# Mutating a minibinder against UPF0215 protein ASAC_1377

The target is UPF0215 protein ASAC_1377 from Acidilobus.

Target sequence: MEFTAVACDDGVVKKLGGGVTAVACVSYRELWPRSASIGLIRVDGLDATSVISGMVSLMARPPGVIMLDSITIGGFNFVSLPGLSRLTGMPVVVVYSYMPSLGRLSRPLRQHFRDAELRLRAISLVSGAREVNTRRGRLYLVTWGMGVDEAAKLVELYQFFTRVPEPIRVAHRLASEASEVLGLQEGAGKVE

Starting binder: MKNFKILYVKISSGMPIDAFIEIIKALLKAVKKKDDDDDIKDLIKWLLEDEDDKIIVVEEDED

Predicted complex (target, then binder):
């Protein structure tokens, strides 16, 4: 039975004011990249969980893991870790390089979003981040559907070059390249 | 102009990451522009020769 790791990330540096950005997911089977997908989400929107669950469901089935580098993706669009796990049947691990701060996230959310409390409900899971000391360095993990020690071992398998798991680095690069090709920073919705 | 919801590519034999990224970029350009470039057609033909390789475009629903 083969294990599949799927990593997803966005990579577009965006202006305030919304728009569409690309999310990339890549799948690794037996430590090798096997598939990728590109999906579109709204910057600061509410659709990341739904879009990402669809992408992962095309790419992988259990047993496996979904790896992210932030609970927010696409500005203050966000992933419901329980929702993503339920829809895909796979546990989720969010890998932070620095200890996440709910206070640093909550302040701009409350300042700029009328629905801040909705978003904070999902994002508040970062307060449960656990420090782990991996072979390549210290990381902070938020997990769902998997224990933190098991998650740390899985993360270590993918630390090919740095303490950041390689599938996450590839997803970020692919999302950045996709956004460039698709021209997602311009005011496309304004041209009518 | 047609939009896609999800572009998915599977390459069962695997390949180096840089090559994989370039294939994805070429396919994105083709989907965005409906490009008829012979090199892109040859790439798609090569990818689809293996029954385990897949390209799926999920189109955006119209309202």
């Amino acid at each position: 039975m083969e294990f599949t790791a799927v990593a997803c990330d966005d990579g577009v540096v965006k202006k305030l004011g919304g728009g569409v950005t690309a999310v990339a997911c890549v799948s690794y089977r037996e430590l090798w990249p096997r598939s990728a997908s590109i999906g579109l989400i709204r910057v600061d929107g509410l659709d990341a969980t739904s879009v990402i669950s669809g992408m992962v469901s095309l790419m992988a089935r259990p047993p496996g893991v979904i790896m992210l580098d932030s609970i927010t993706i696409g500005g203050f669009n966000f992933v419901s870790l329980p929702g993503l796990s339920r829809l895909t049947g796979m546990p989720v691990v969010v890998v932070y390089s620095y200890m996440p701060s709910l206070g640093r996230l909550s302040r701009p959310l409350r300042q700029h979003f009328r629905d801040a409390e909705l978003r904070l409900r999902a994002i508040s899971l970062v307060s449960g981040a656990r420090e782990v000391n991996t072979r390549r360095g210290r990381l902070y993990l938020v997990t769902w559907g998997m224990g933190v020690d098991e998650a740390a071992k899985l993360v270590e398998l993918y630390q090919f070059f740095t303490r950041v798991p390689e599938p996450i680095r590839v997803a970020h690069r692919l999302a950045s390249e996709a956004s460039e090709v698709l021209g997602l920073q311009e005011g496309a919705g304004k041209v009518e | 102009m047609k939009n896609f919801k999800i572009l998915y590519v599977k390459i069962s034999s695997g390949m180096p990451i840089d090559a994989f990224i370039e294939i994805i970029k070429a396919l994105l350009k083709a989907v965005k522009k409906k490009d008829d470039d012979d090199d892109i057609k040859d790439l798609i033909k090569w990818l689809l020769e293996d029954e385990d390789d897949k390209i799926i475009v999920v189109e955006e629903d119209e309202d």

All structures and outcomes here are computed predictions, and none comes from an experiment.

## The binder's first helix and the loops

How does the starting binder respond to S13->K + K32->L, in a loop and the first helix?

Result: The variant is predicted to bind better and becomes the baseline. K13 loses serine's backbone hydrogen bond to target R34. L32 gives up lysine's hydrogen bond to the backbone of target V181, which binder K34 now supplies, and still rests against target L182. Leucine plausibly suits that nonpolar neighbour, but neither mutation is tested alone.

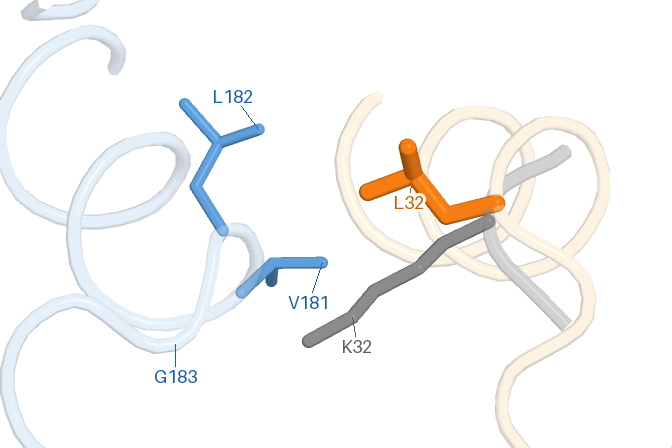
K32->L near target V181, L182 and G183, with the old side chain gray, the new one orange and target residues blue. The close-ups each come from a single predicted structure, whose polar contacts are dashed; a bond that most other predictions lack is treated as absent in the text.

What does I21->M do in the middle of the first helix?

Result: It underperforms the baseline in silico. Isoleucine lies against target R173, and methionine keeps that contact while also reaching L174. The extra reach brings no benefit, perhaps because a flexible chain costs more to hold in place.

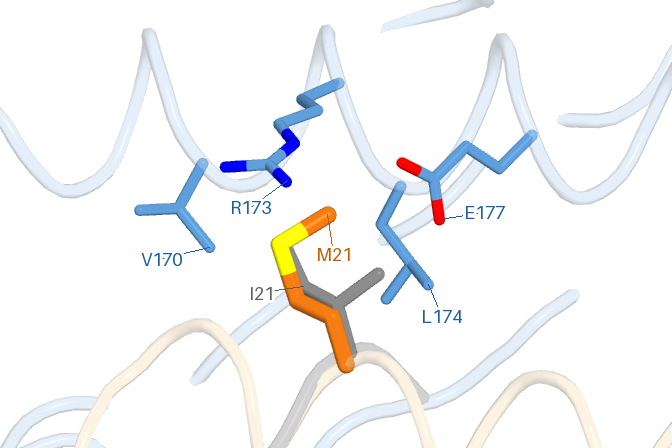
I21->M near target V170, R173, L174 and E177.

What about K2->I, at the binder's N-terminus?

Result: This mutation is predicted to be deleterious. Neither side chain holds a steady contact with the target, so there is no direct explanation. Other contacts shift, with binder F20 leaving target P33 and binder I24 leaving target A36.

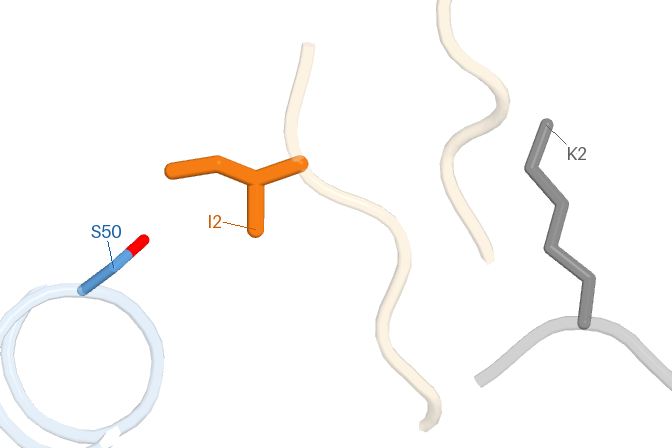
K2->I near target S50, with the old binder laid onto the new pose.

How does K5->E + S12->G + I56->T fare, spanning both binder strands and a loop?

Result: Predicted binding is worse, so the baseline stands. Position 5 only grazes target I38, G39 and L40 with either charge, and position 56 stays off the interface. G12 loses serine's backbone hydrogen bond to target R34. Glycine may loosen the loop, though its share of the outcome is unknown.

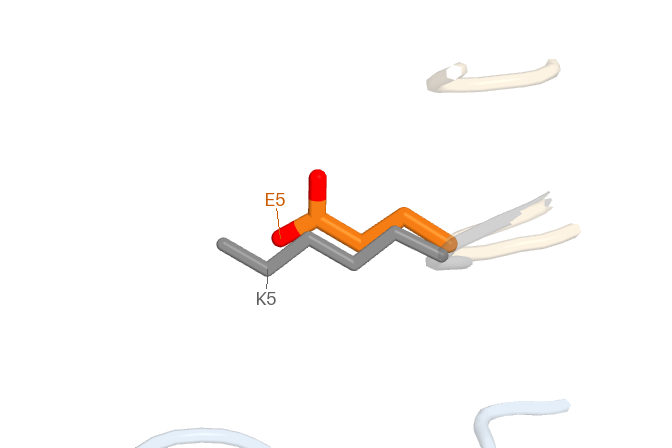
K5->E, with no target residue close enough to be drawn.

## Where the first helix meets the target's helix and strand

What happens with L28->F in the binder's first helix?

Result: It outperforms the baseline in silico and is carried forward. Leucine touches A178 and V181 on the target's helix. Phenylalanine keeps these and adds L182, along with I38 and L40 on the target's strand. The larger ring appears to fill a hydrophobic space between helix and strand, outweighing the loss of binder K34's hydrogen bond to target V181.

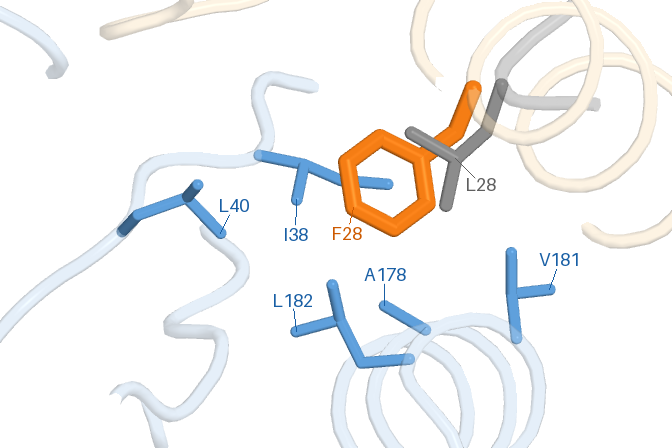
L28->F among target I38, L40, A178, V181 and L182.

How does the same helix take I24->F + K25->L + K29->N?

Result: The variant is predicted to bind far worse. F24 keeps isoleucine's contacts with target A36, I38 and L174 and adds S37, while N29 still touches target V181. L25 lies against target L174, E177 and A178, but cannot form lysine's salt bridge with E177. The lost charge pair or crowding by the new ring could each be responsible.

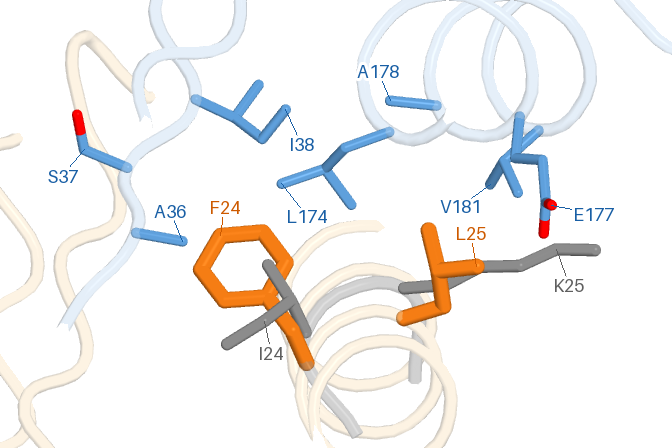
I24->F and K25->L near target A36, S37, I38, L174, E177, A178 and V181.

What follows from V9->A + I21->M + L32->Q, in the first strand and first helix?

Result: The combination is predicted to be strongly deleterious. A9 keeps the backbone hydrogen bond to target A36, M21 again reaches target L174, and Q32 stays against target L182. Methionine is already unfavorable alone. A smaller side chain at 9 and a polar one beside the target's leucine may add to the cost.

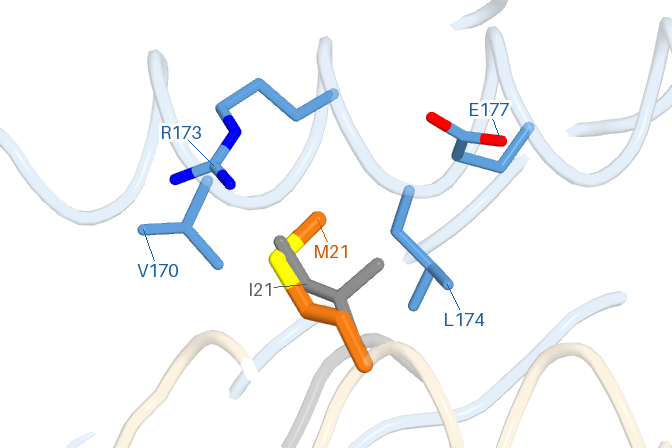
I21->M beside target V170, R173, L174 and E177.

## The paired strands and their surroundings

What is the effect of Y8->R + I17->N + L32->A on the binder?

Result: It underperforms by a wide margin in silico, and no reliable pose emerges. In the baseline, binder Y8 lies against target S35, S37, L58 and M59, binder I17 against target P33 and V170, and binder L32 against target L182. All three mutations reduce nonpolar surface, a likely cause, but the new contacts cannot be read.

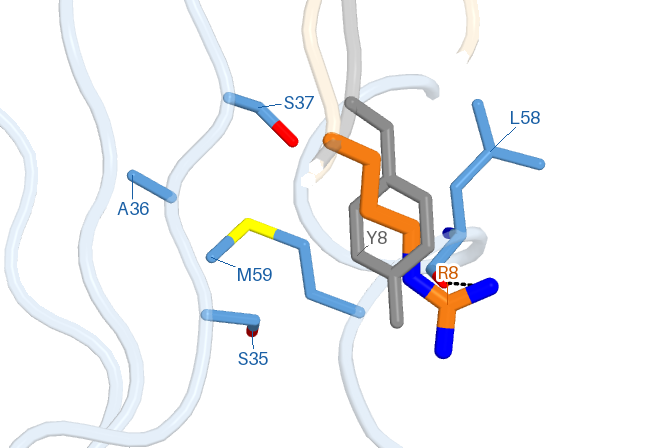
Y8->R, with target S35, A36, S37, L58 and M59.

What does L7->V do on its own in the binder's first strand?

Result: Predicted binding is far worse. Both residues make the same backbone hydrogen bond to target I38, so the contacts do not explain the drop. One possibility is that leucine's longer side chain supports the binder's own fold.

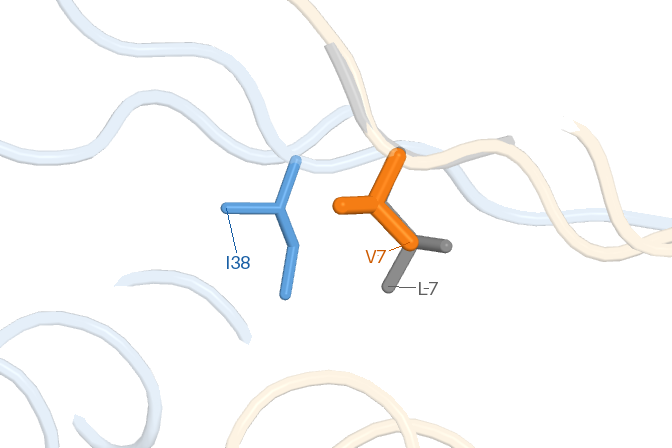
L7->V beside target I38.

How about I6->T + V31->A + V58->I, across both strands and the first helix?

Result: This variant is predicted to bind better, and all three mutations enter the baseline. I6 packs against target G54 and M55, whereas T6 only brushes target I38, M55 and L58. Binder I58 settles against target L58, which valine hardly reaches, and position 31 has no steady target contact either way. The longer side chain at 58 may improve hydrophobic packing, but the credit cannot be assigned.

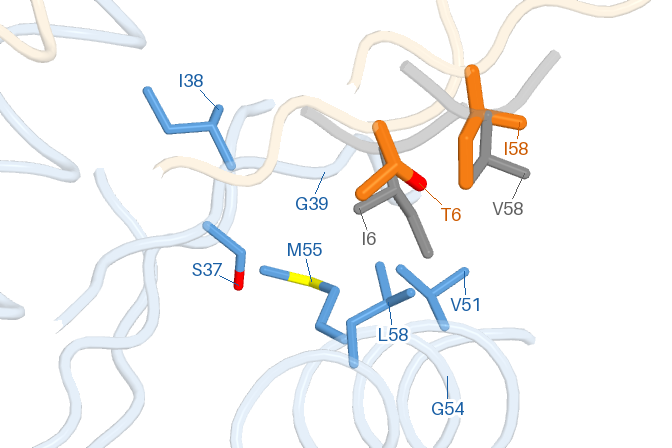
I6->T and V58->I near target S37, I38, G39, V51, G54, M55 and L58.

## The two ends of the binder's first strand

What comes of I11->V + I17->V + D53->V, in the first strand, first helix and a loop?

Result: The set is predicted to be strongly deleterious. V11 keeps the backbone hydrogen bond to target R34 and also leans on that residue, while position 53 remains off the interface. V17 retains target V170 but loses isoleucine's contact with P33, and binder L32 loses target L182. Thinner packing at both ends of the binder's helix may contribute.

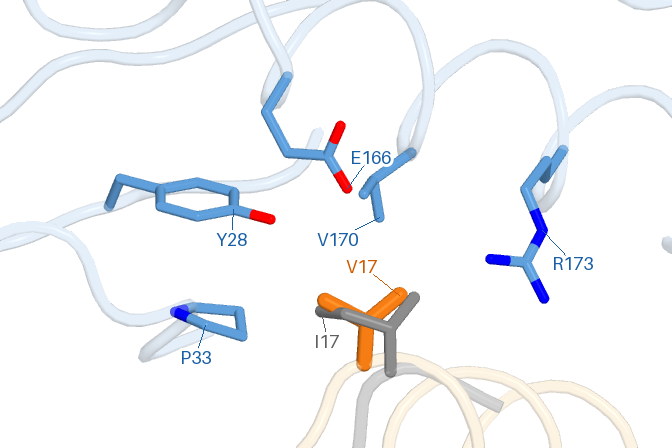
I17->V near target Y28, P33, E166, V170 and R173.

How does K2->I + L7->V + I17->V compare with the baseline?

Result: It underperforms in silico. I2 just grazes target L40, V7 keeps its backbone bond to target I38, and V17 again loses target P33. The drop is smaller than for L7->V alone on the earlier baseline, so these effects may not simply add up.

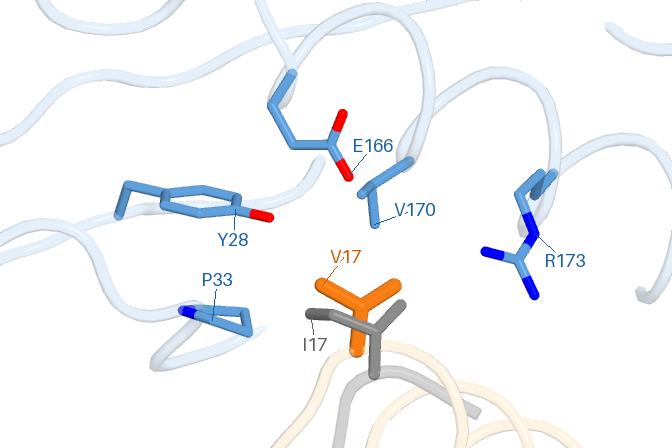
I17->V, with target Y28, P33, E166, V170 and R173.

What happens with F4->M, early in the binder's first strand?

Result: The variant is predicted to bind far worse and has no trustworthy pose. In the baseline, phenylalanine rests on target L40. Methionine is also hydrophobic, so the ring's shape or rigidity may be what counts.

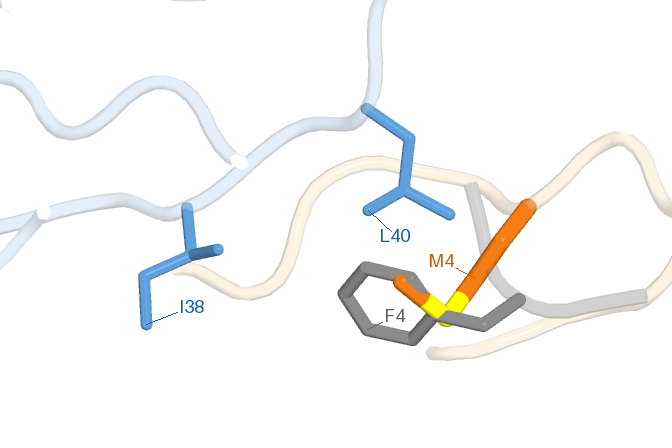
F4->M beside target I38 and L40.

## Along the strand pairing and into the next loop

What does L7->V + I11->V + L43->I do, in the first strand and second helix?

Result: This variant falls far below the baseline in silico. V7 and V11 preserve the backbone bonds to target I38 and R34, and position 43 has no steady target contact before or after. Binder I21 loses target V170, but the contacts explain little. L7->V could account for much of the drop, given its effect alone.

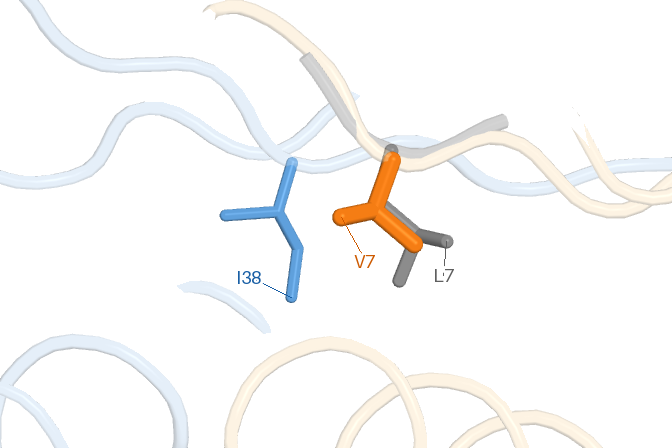
L7->V next to target I38.

How does the first strand respond to T6->P?

Result: The mutation is predicted to be strongly deleterious. Threonine lightly touches target I38, M55 and L58, and proline brushes only L58. Such faint contacts seem unlikely to be the whole explanation. Proline lacks a backbone NH and restricts the chain, so it probably distorts the strand that pairs with the target.

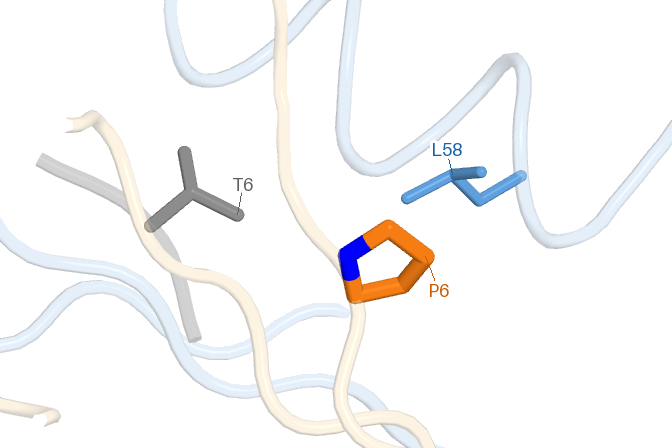
T6->P near target L58, with the old binder laid onto the new pose.

What about F4->M + I11->V + D63->N, in the first strand and at the C-terminus?

Result: Binding is predicted to be far worse. Here M4 does rest on target L40, as phenylalanine does. V11 keeps its backbone bond to target R34, and position 63 stays off the interface. These unchanged contacts offer no explanation, although the outcome agrees with F4->M alone.

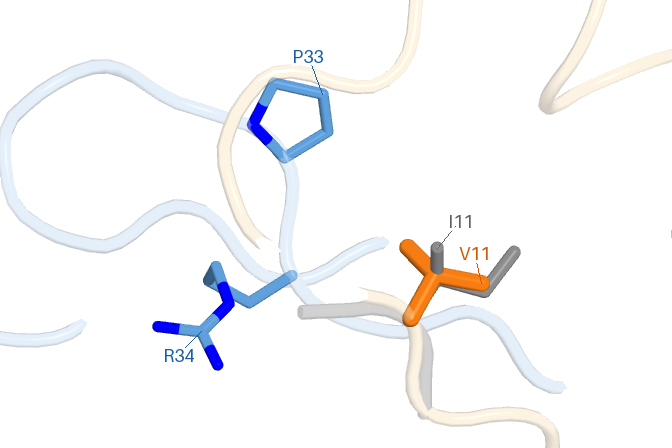
I11->V beside target P33 and R34.

How does N3->R + L7->V fare in the first strand?

Result: It underperforms heavily in silico. Position 3 has no steady target contact with either residue, and V7 retains the backbone bond to target I38. Binder Y8 gains target S37, while binder F20 loses target P33. As with every variant carrying valine at 7, intact strand pairing is not enough.

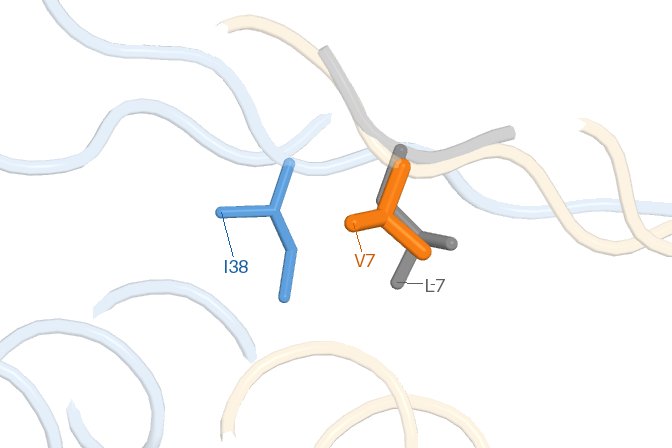
L7->V, with target I38.

What is the effect of S12->A + F20->L, in the loop and first helix?

Result: The pair is predicted to bind far worse. A12 loses serine's faint contact with target R34. F20 covers target P33, S35 and A36, whereas L20 holds no steady contact, and binder I11 picks up target P33, R34 and S35 without rescuing the variant. Losing the ring is the likelier cause, though it is not tested alone.

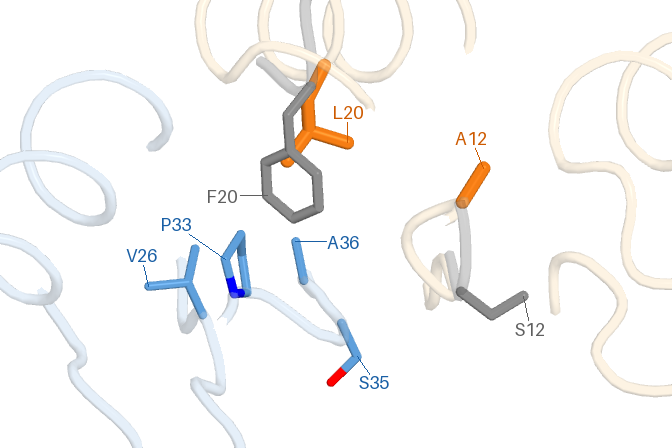
F20->L and S12->A, with target V26, P33, S35 and A36.

## What the target wants from a binder

The best design carries I6->T + S13->K + L28->F + V31->A + K32->L + V58->I. It is predicted to bind far better than the starting binder, and its interface is modelled with confidence.

Final binder: MKNFKTLYVKISKGMPIDAFIEIIKALFKAALKKDDDDDIKDLIKWLLEDEDDKIIVIEEDED

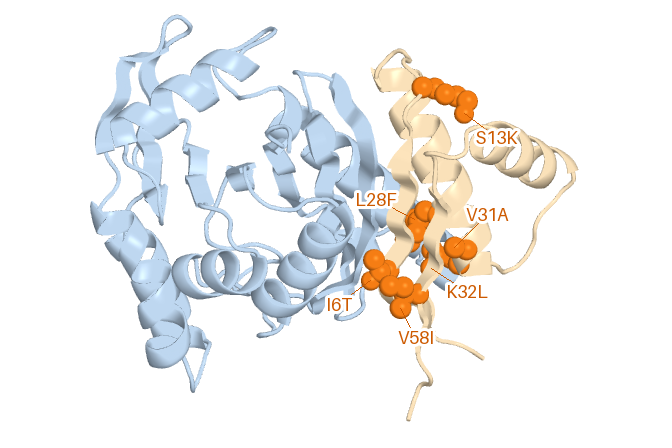
The final complex, with the target pale blue, the binder pale orange and side chains that differ from the start as orange spheres.

The predictions favor a binder strand that pairs with the target's strand, with binder L7, V9 and I11 making backbone hydrogen bonds to target I38, A36 and R34. Aromatic side chains accompany it, binder F4 on target L40 and binder Y8 on target S35, L58 and M59. Binder I58 also offers a nonpolar contact to target L58.

They also favor a hydrophobic helix face laid across the target's strand and helix. The clearest single gain is binder F28, which in the final design meets target I38, A178 and V181. Binder I17, F20, I21 and I24 cover the surface formed by target P33, A36, V170 and L174, and binder L32 meets target L182. Alongside, binder D18 and K25 form salt bridges with target R173 and E177, though neither is tested in isolation.

The single mutations argue against isoleucine at binder position 2, methionine at 4 or 21, proline at 6 and valine at 7. Less directly, the combinations argue against shrinking binder residues 11, 17 or 20, or removing the charge at 25. Extra contacts do not guarantee a predicted gain, and even a conservative mutation that keeps the strand paired can be costly.